The target is DNA polymerase III polC-type from Sporosarcina, possibly a single domain of it.

Target sequence: MKLGKLIIRLATKLGGAVMVFTAEQLLKENRRRTRSVRSTSMGIRKYKMARQIPEDYIVLDFETTGPRPGADRIIQIGAIKYINNEKTEVYYTLINPRRYIPHDVTKRTTITNYLVEDAPFIEDKINELIDFIEGLPIVTHNASLHMNFLYAIEHMEGVEIPAFKVIDTARLARKSLSGFTHQKLEQLTTYLQLEYEAQDTISNCEAIHNIYQLCTTK
Starting binder, a minibinder of 89 residues and the first template: MKTRTEQLIDILIDGAFALGERGGLKSFLIRRTPEGLVLTVELAIPDETYERFVPPSDSDDEAAVDADVEELKREIDAAVEAFDRAVNA

Predicted starting complex, target first:
Amino acid sequence: MKLGKLIIRLATKLGGAVMVFTAEQLLKENRRRTRSVRSTSMGIRKYKMARQIPEDYIVLDFETTGPRPGADRIIQIGAIKYINNEKTEVYYTLINPRRYIPHDVTKRTTITNYLVEDAPFIEDKINELIDFIEGLPIVTHNASLHMNFLYAIEHMEGVEIPAFKVIDTARLARKSLSGFTHQKLEQLTTYLQLEYEAQDTISNCEAIHNIYQLCTTK
Amino acid sequence: MKTRTEQLIDILIDGAFALGERGGLKSFLIRRTPEGLVLTVELAIPDETYERFVPPSDSDDEAAVDADVEELKREIDAAVEAFDRAVNA
């Protein structure tokens, strides 16, 4: 079965909305083939923990096939841009990992092999994500895990991931909340009595942002 | 307390996922532009459904007669109407 891509653009102005549809016919491609190029990024860590608390930043979250950067693969990306601590832009994509998603991952995330088989590949989306980030600091929960997944993408030909400043909300929570010993997002949101439904990377980003605000403002 | 922009973005997020429940959502992007907020949604649909699709905003053309295409069009129209109500409120 061939699959088409439909791009729907909904534009808003104050006082009105403009609907723009763009349809694109996808030609059948050999989607099982990719070139693998060993990464040569060695020696120097490419991200640093931020020393200041920014008001302009990207909150970023991934779902993956498993916990090992380089061995496991991203299947969902969510990013929310905050300017002056206000939500301004949103990026979301499923990713075809070119492998089966383990049942326990599907059970936890609801992301099935069927859902991702028609999704774009990481090489189709990574430059869009980097452009979306625009060099802003990244706020994420468990920063070493997420940043290692991000930099693992550099093994692909033509991909270069910039250096970033990063804030780890798990680390912020440990420093700011006395008596709290758990680092998982769900446990932290329950402890803080935040509304949270673990449905997707966008809802995770919103929870991460709430934690960030609680830990960095009074 | 959400600003008006944040309220609109949250409505656009909900709209994108609502479209995805019926059209096979693969990605979306909400960007701020000089023309306002723009939601772009990528859906995966069968080629035969795509070839019959008639955009609801621009066409009286009978390009599609398939029940699956009409269902997708109705869901897009419902999401657009919800979006229009939110933007114009």

Every structure and every outcome below is computed by a structure prediction model, not measured, and real binding may differ.

The first variant carries four swaps: E6D in helix 1, F28D in strand 1, V41A in strand 2 and D84N in helix 2. It ranks far lower than the template, which stays in place. In the template, E6 packs against the target's E86 and K87, and its side chain hydrogen-bonds to the backbone of K87. F28 lies over the target's V90 and Y92, while V41 pairs backbone to backbone with the target's I8. D84 has no steady contact. The model no longer settles on a placement for the variant, so its new contacts can't be read. A likely contributor is F28D, which puts a negative charge where an aromatic ring met largely nonpolar side chains, but the four swaps aren't separated.

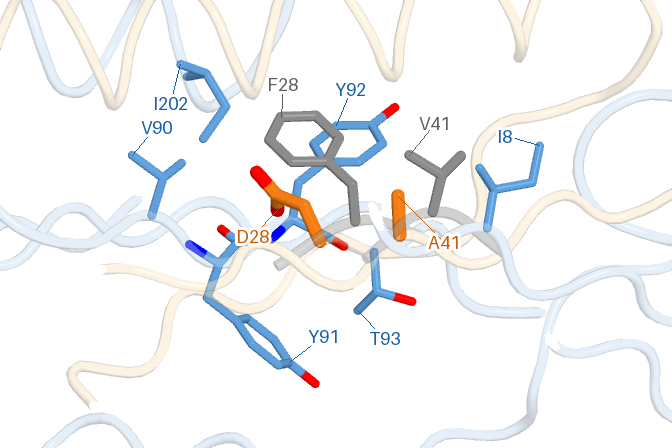
F28D and V41A, with the old side chains in gray, the new ones in orange and target residues including I8, V90 and Y92 in blue. In every panel, a dashed line is a polar contact in that particular model; some don't hold up in repeat predictions, and the text doesn't count them.

Next come I9V in helix 1 and A86L in helix 2. The pair is predicted to be neutral, and the template is kept. I9 packs on the target's K87 and T88, and V9 does the same. Valine is a little smaller than isoleucine but just as greasy, which probably explains why the contact survives. Position 86 has no steady target contact with either side chain. Elsewhere, P55 and P56 lose their packing on the target's F21, with no visible cost in the ranking.

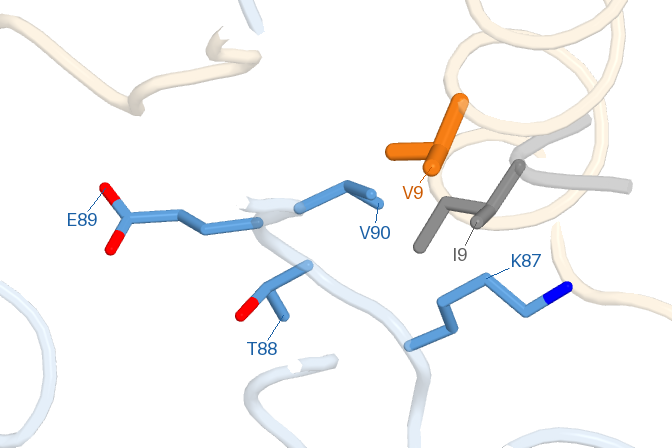
I9V beside the target's K87, T88, E89 and V90.

Another variant joins Q7R in helix 1 to D61A in a loop. By the model it is about as likely to bind as the template, which does not change. Neither Q7 nor R7 holds a steady contact with the target. D61 has none either, and A61 only grazes the target's A17 and M19. Side chains that do so little at the interface would be expected to matter little. Small changes appear elsewhere: P46 gains packing on the target's L3, and F53 loses its packing on the target's L6.

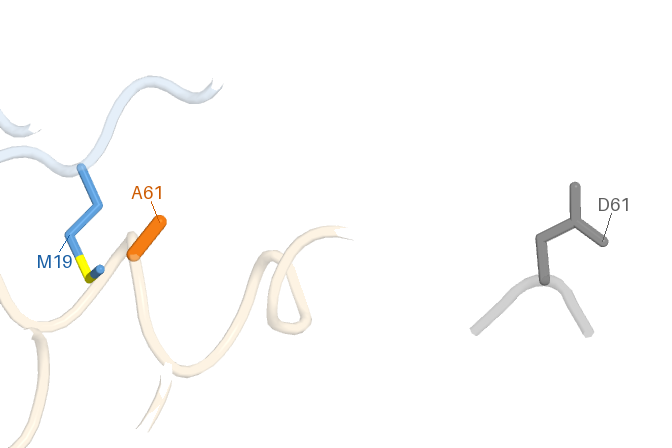
D61A near the target's M19.

L25V, F28S, R31L and F53Q are now tried together. This variant is predicted to weaken binding severely, so the template stands. L25, in the loop before strand 1, packs on the target's Y92, and F28 covers V90 and Y92. R31 makes only slight contact with the target's E89, while F53 in strand 3 packs on the target's L6 and F21. The model finds no placement it trusts for the new version. F28S and F53Q both replace a large aromatic side chain with a polar one, and losing that nonpolar surface may be part of the problem. Which swap does the most harm remains unknown.

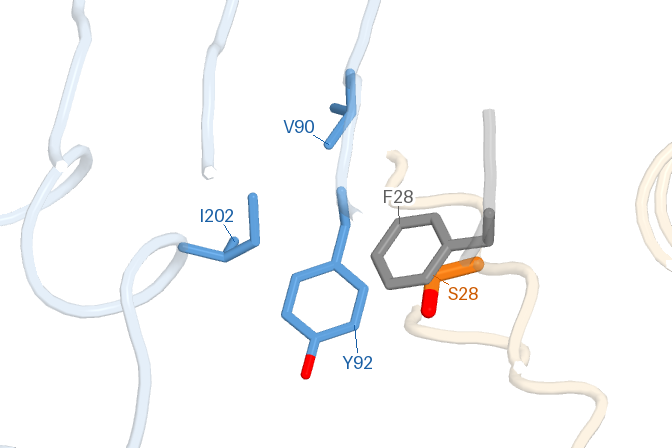
F28S at the position facing the target's V90, Y92 and I202.

Q7R and I9V, each already seen in other company, are combined here in helix 1. The result is predicted to be neutral, and neither swap is carried forward. V9 again keeps the packing on the target's K87 and T88, and R7 again has no steady contact. T3 gains a hydrogen bond to the target's E86, while P55 and P56 lose F21. That valine should suit this spot fits with its being a small nonpolar side chain like the isoleucine it replaces.

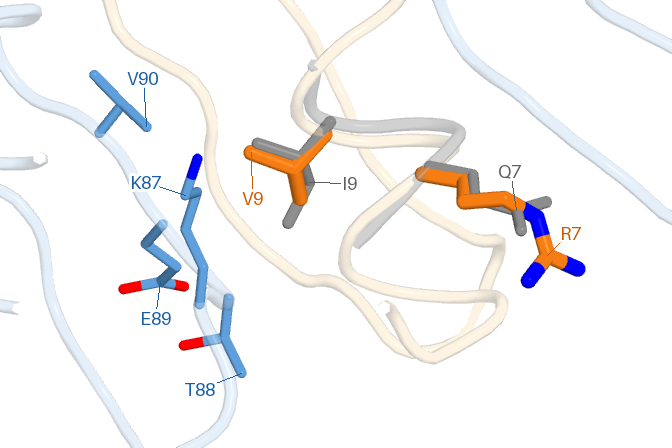
Q7R and I9V, with the target's K87, T88, E89 and V90.

The following variant holds T3I in the loop before helix 1, E6K in helix 1, and L37I and L39V in strand 2. It is predicted to weaken binding, and the template remains. T3 loses its packing on the target's E86. E6 gives up its hydrogen bond to the backbone of K87, and K6 makes only fleeting contact with E86 and K87. L37 and L39 had paired backbone to backbone with the target's T12 and L10, and both lose their steady contacts as the pose shifts. Placing a lysine close to the target's K87 may add repulsion, though the losses in strand 2 could matter just as much.

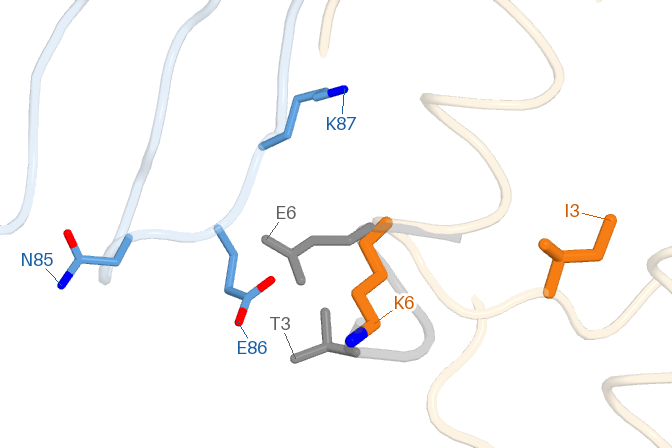
T3I and E6K, with the target's N85, E86 and K87.

I9V and I11V in helix 1 are now joined by E51T in strand 3 and D61A in a loop. This variant ranks higher than the template and replaces it, so all four swaps are carried forward. V9 keeps its packing on the target's K87 and T88. Positions 11 and 61 have no steady target contact before or after, and E51 had only a slight one with the target's Q25, which T51 lacks. The pose shifts: T5 and R32 both gain packing on T88, while K26 loses its contact with A119 and its side chain's hydrogen bond to the backbone of L115. The contacts don't show which swap is responsible for the gain, or whether it takes several.

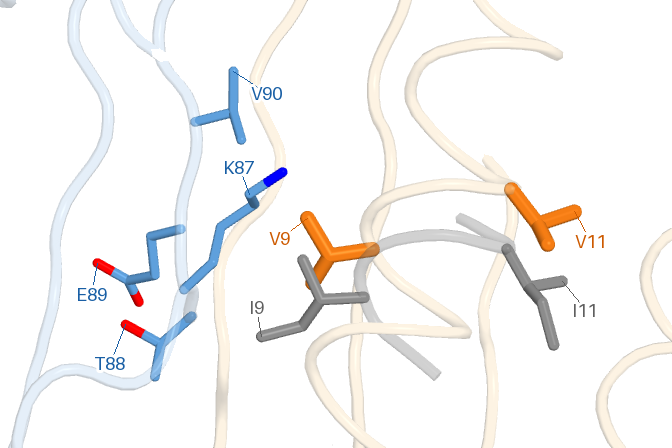
I9V and I11V in helix 1, with the target's K87, T88, E89 and V90.

On this new template, the swaps are S27A in strand 1, E42T in strand 2, E48M in strand 3 and D68R in helix 2. Together they are predicted to be deleterious, and the template is unchanged. S27 hydrogen-bonds to the target's K125 and packs on T93; A27 keeps only the packing. E42 forms a salt bridge with the same K125, and T42 has no steady contact at all. M48 gains packing on the target's L3, while position 68 stays clear of the target. The plainest inference is that K125 loses its partners, above all the negative charge of E42, but the swaps are not tested apart.

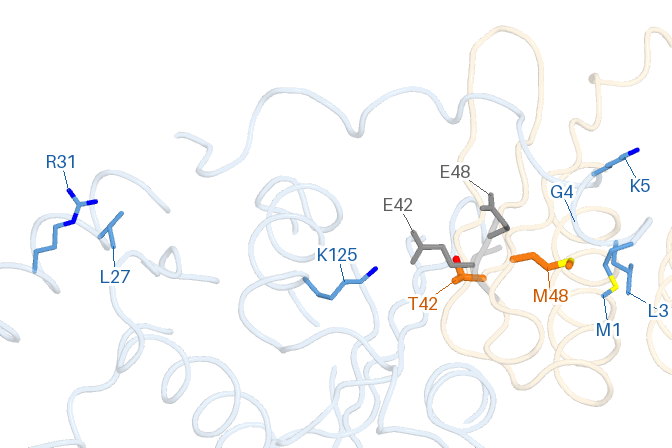
E42T and E48M, with target residues including L3, K5 and K125.

E6A in helix 1 and L29W in strand 1 come next. The variant ranks level with the template, which is kept. E6 loses its hydrogen bond to the backbone of K87, and A6 has only faint contact with the target's E86 and K87. L29 packs on the target's Y91 and F132; W29 still packs on Y91 but no longer on F132. Tryptophan is large and aromatic, so it can plausibly keep a nonpolar contact here. Whether one swap offsets the other can't be told from the pair.

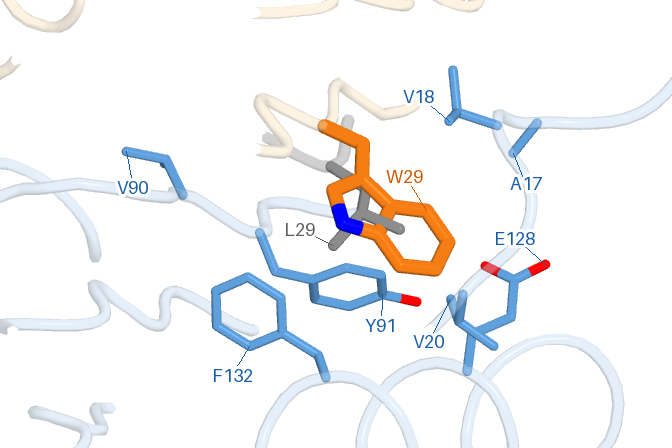
L29W, with target residues including Y91 and F132.

Then K26Q, at the start of strand 1, is paired with D68H in helix 2. The model rates this variant less likely to bind, and the template holds. K26 makes two backbone hydrogen bonds, one to the target's T93 and one pairing with the backbone of L94. Q26 keeps the pairing with L94 but loses the bond to T93, and its side chain now hydrogen-bonds to the backbone of D118. Neither D68 nor H68 has a steady target contact. The lost bond at T93 may account for the drop, and the new one at D118 doesn't appear to make up for it.

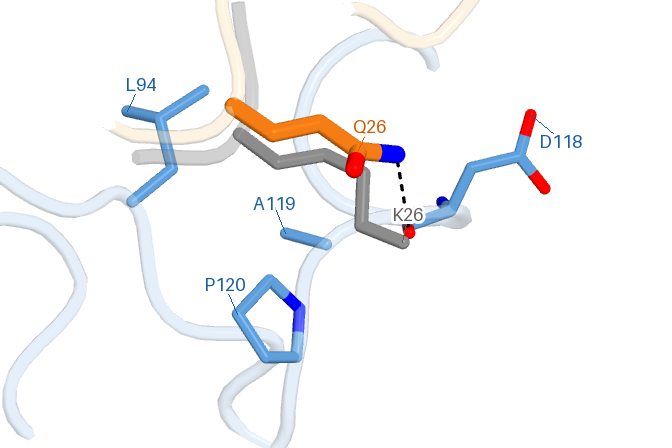
K26Q, with the target's L94, D118, A119 and P120.

E6R and D10E in helix 1 are combined with I30V in strand 1 and F53M in strand 3. This set is predicted to be neutral, leaving the template as it was. R6 exchanges E6's contacts for a salt bridge with the target's E86. E10 keeps the salt bridge that D10 makes with the target's K87. V30 keeps both the backbone pairing with V90 and the packing on it, and position 53 has no steady contact in this template or in the variant. The swaps largely preserve charge pairing or nonpolar character, which may be why the prediction holds steady.

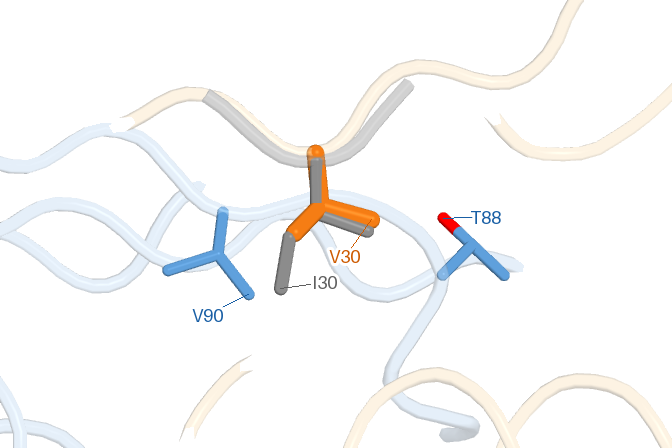
I30V, with the target's T88 and V90.

I13E in helix 1 and R31Y in strand 1 make up the next variant. It is predicted to bind about as well as the template, which stays. I13 packs on the target's V90 and I202. E13 loses V90, keeps I202 and gains a salt bridge with K87, but it also sits near the like-charged E206. Y31 gives up the salt bridge that R31 makes with the target's E89, though it still packs on that residue. The attraction to K87 may balance what E13 loses, but the two swaps are judged only as a pair.

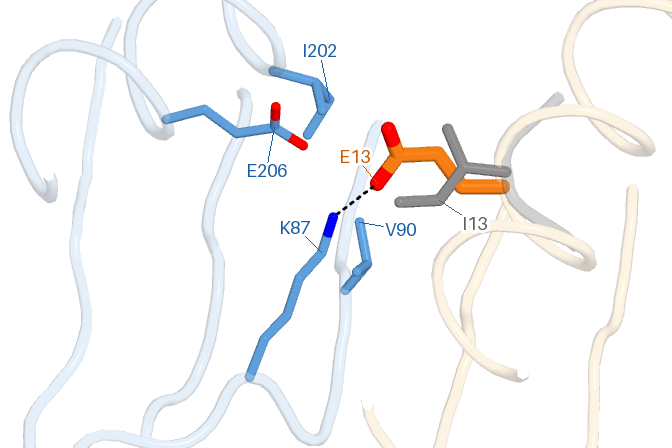
I13E, with the target's K87, V90, I202 and E206.

R31W in strand 1 is tried with E71K in helix 2. The predicted effect is again neutral, and nothing is carried forward. W31 loses the salt bridge with the target's E89 but packs on E89 and N30. Position 71 has no steady target contact with either side chain, and L29 loses its packing on Y91. The broad surface of tryptophan could compensate for the missing charge pair, much as tyrosine may have done at the same position.

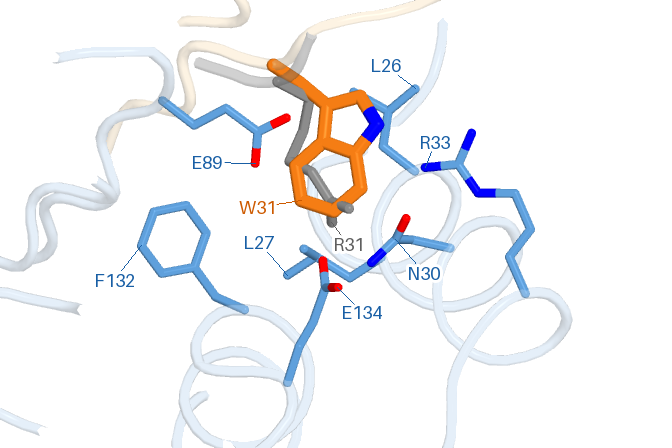
R31W, with target residues including N30 and E89.

Q7R returns, this time beside R52Q in strand 3. The variant is predicted to stabilize the complex relative to the template and becomes the new one, with both swaps carried forward. Neither position has a steady target contact before or after, although the pose shifts. The contacts therefore don't explain the gain. Q7R was neutral in two earlier pairings, but those were built on a different template, so the credit can't simply be handed to R52Q.

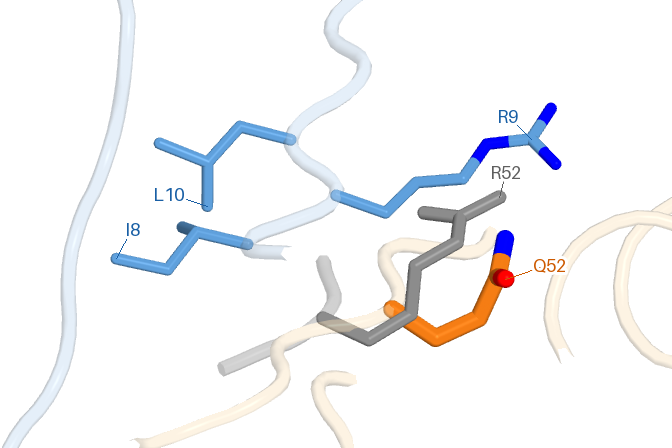
R52Q, with the target's I8, R9 and L10.

The updated template now receives E6K in helix 1, S27N and R32K in strand 1, and Y50H in strand 3. It is predicted to lose out to the template, which is retained. E6 again gives up its contacts with the target's E86 and K87, and K6 sits close to the like-charged K87. N27 still packs on T93. K32 keeps its backbone hydrogen bond to E89 and its packing there but loses T88, while H50 keeps L6 and adds I8. Away from the swaps, E42 loses its salt bridge with K125. Repulsion between K6 and K87 is one plausible cost among several changes.

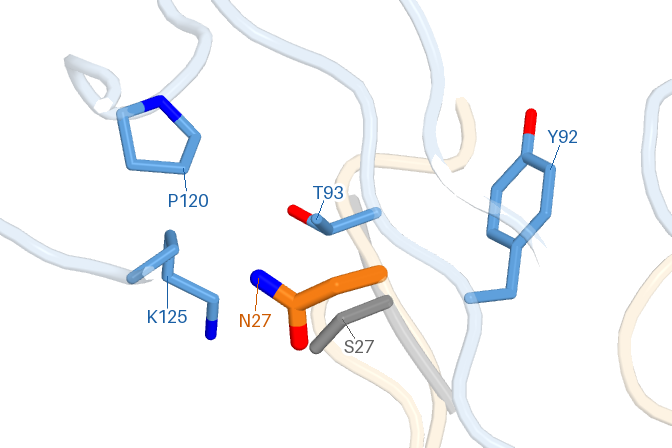
S27N, with the target's Y92, T93, P120 and K125.

I13L in helix 1 and I30K in strand 1 are tested as a pair. The complex is predicted to be strongly destabilized, and the template stays. I13 packs on the target's V90 and I202, while I30 packs on V90 and pairs with its backbone. With both residues changed, the model offers no dependable placement. I30K is the more obvious suspect, since it brings a positive charge to a nonpolar contact that valine had preserved, but I13L is never tested without it.

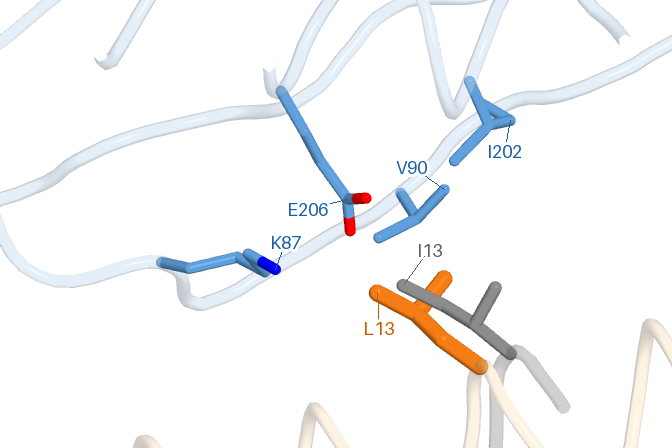
I13L, with the target's K87, V90, I202 and E206.

V9I, which restores the original residue in helix 1, is paired with F28I in strand 1. The variant ranks about even with the template, so neither swap is adopted. I9 packs on the target's K87 and T88 just as V9 does. I28 keeps the backbone pairing with Y92 and the packing on it but loses V90. Isoleucine is smaller than phenylalanine yet still nonpolar, which probably helps it stand in here.

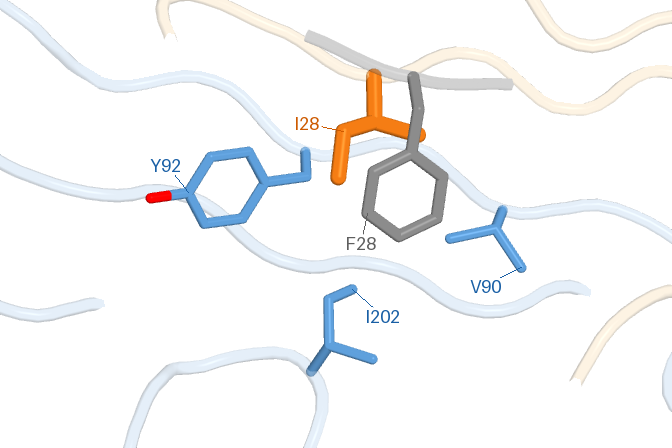
F28I, with the target's V90, Y92 and I202.

The best design overall is the template set by Q7R/R52Q. It differs from the starting binder by Q7R, I9V, I11V, E51T, R52Q and D61A, and is predicted to bind better than that starting point.

Best design: MKTRTERLVDVLIDGAFALGERGGLKSFLIRRTPEGLVLTVELAIPDETYTQFVPPSDSDAEAAVDADVEELKREIDAAVEAFDRAVNA

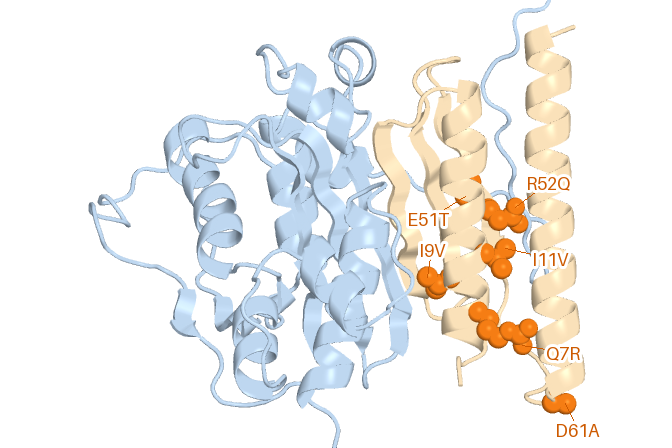
The whole complex of the best design, with the target in pale blue, the binder in pale orange and the side chains that differ from the start as orange spheres.

What the predictions favor is a binder whose strand 1 pairs with the target strand running through V90, Y92 and L94, with helix 1 alongside. Position 28 needs a nonpolar side chain against Y92: phenylalanine and isoleucine both serve, while aspartate and serine appear only in variants that fail badly. Position 30 suits isoleucine or valine against V90, and lysine there is a risk. At position 26, keeping the backbone bonds to both T93 and L94 looks worthwhile.

In helix 1, position 9 accepts isoleucine or valine over K87 and T88, and position 10 wants a negative charge for K87. Position 6 is more forgiving, since alanine and arginine appear in neutral variants, but lysine appears in two weakened ones and is best avoided beside K87. Position 13 works as isoleucine and tolerates glutamate in a neutral pair; leucine remains unresolved. On strand 2, a glutamate at position 42 to meet K125 seems worth keeping. Position 31 can pair its arginine with E89 or offer an aromatic ring instead.

Both improved variants also include swaps with little or no direct target contact, so positions away from the interface deserve attention too, even though the contacts don't say why they help.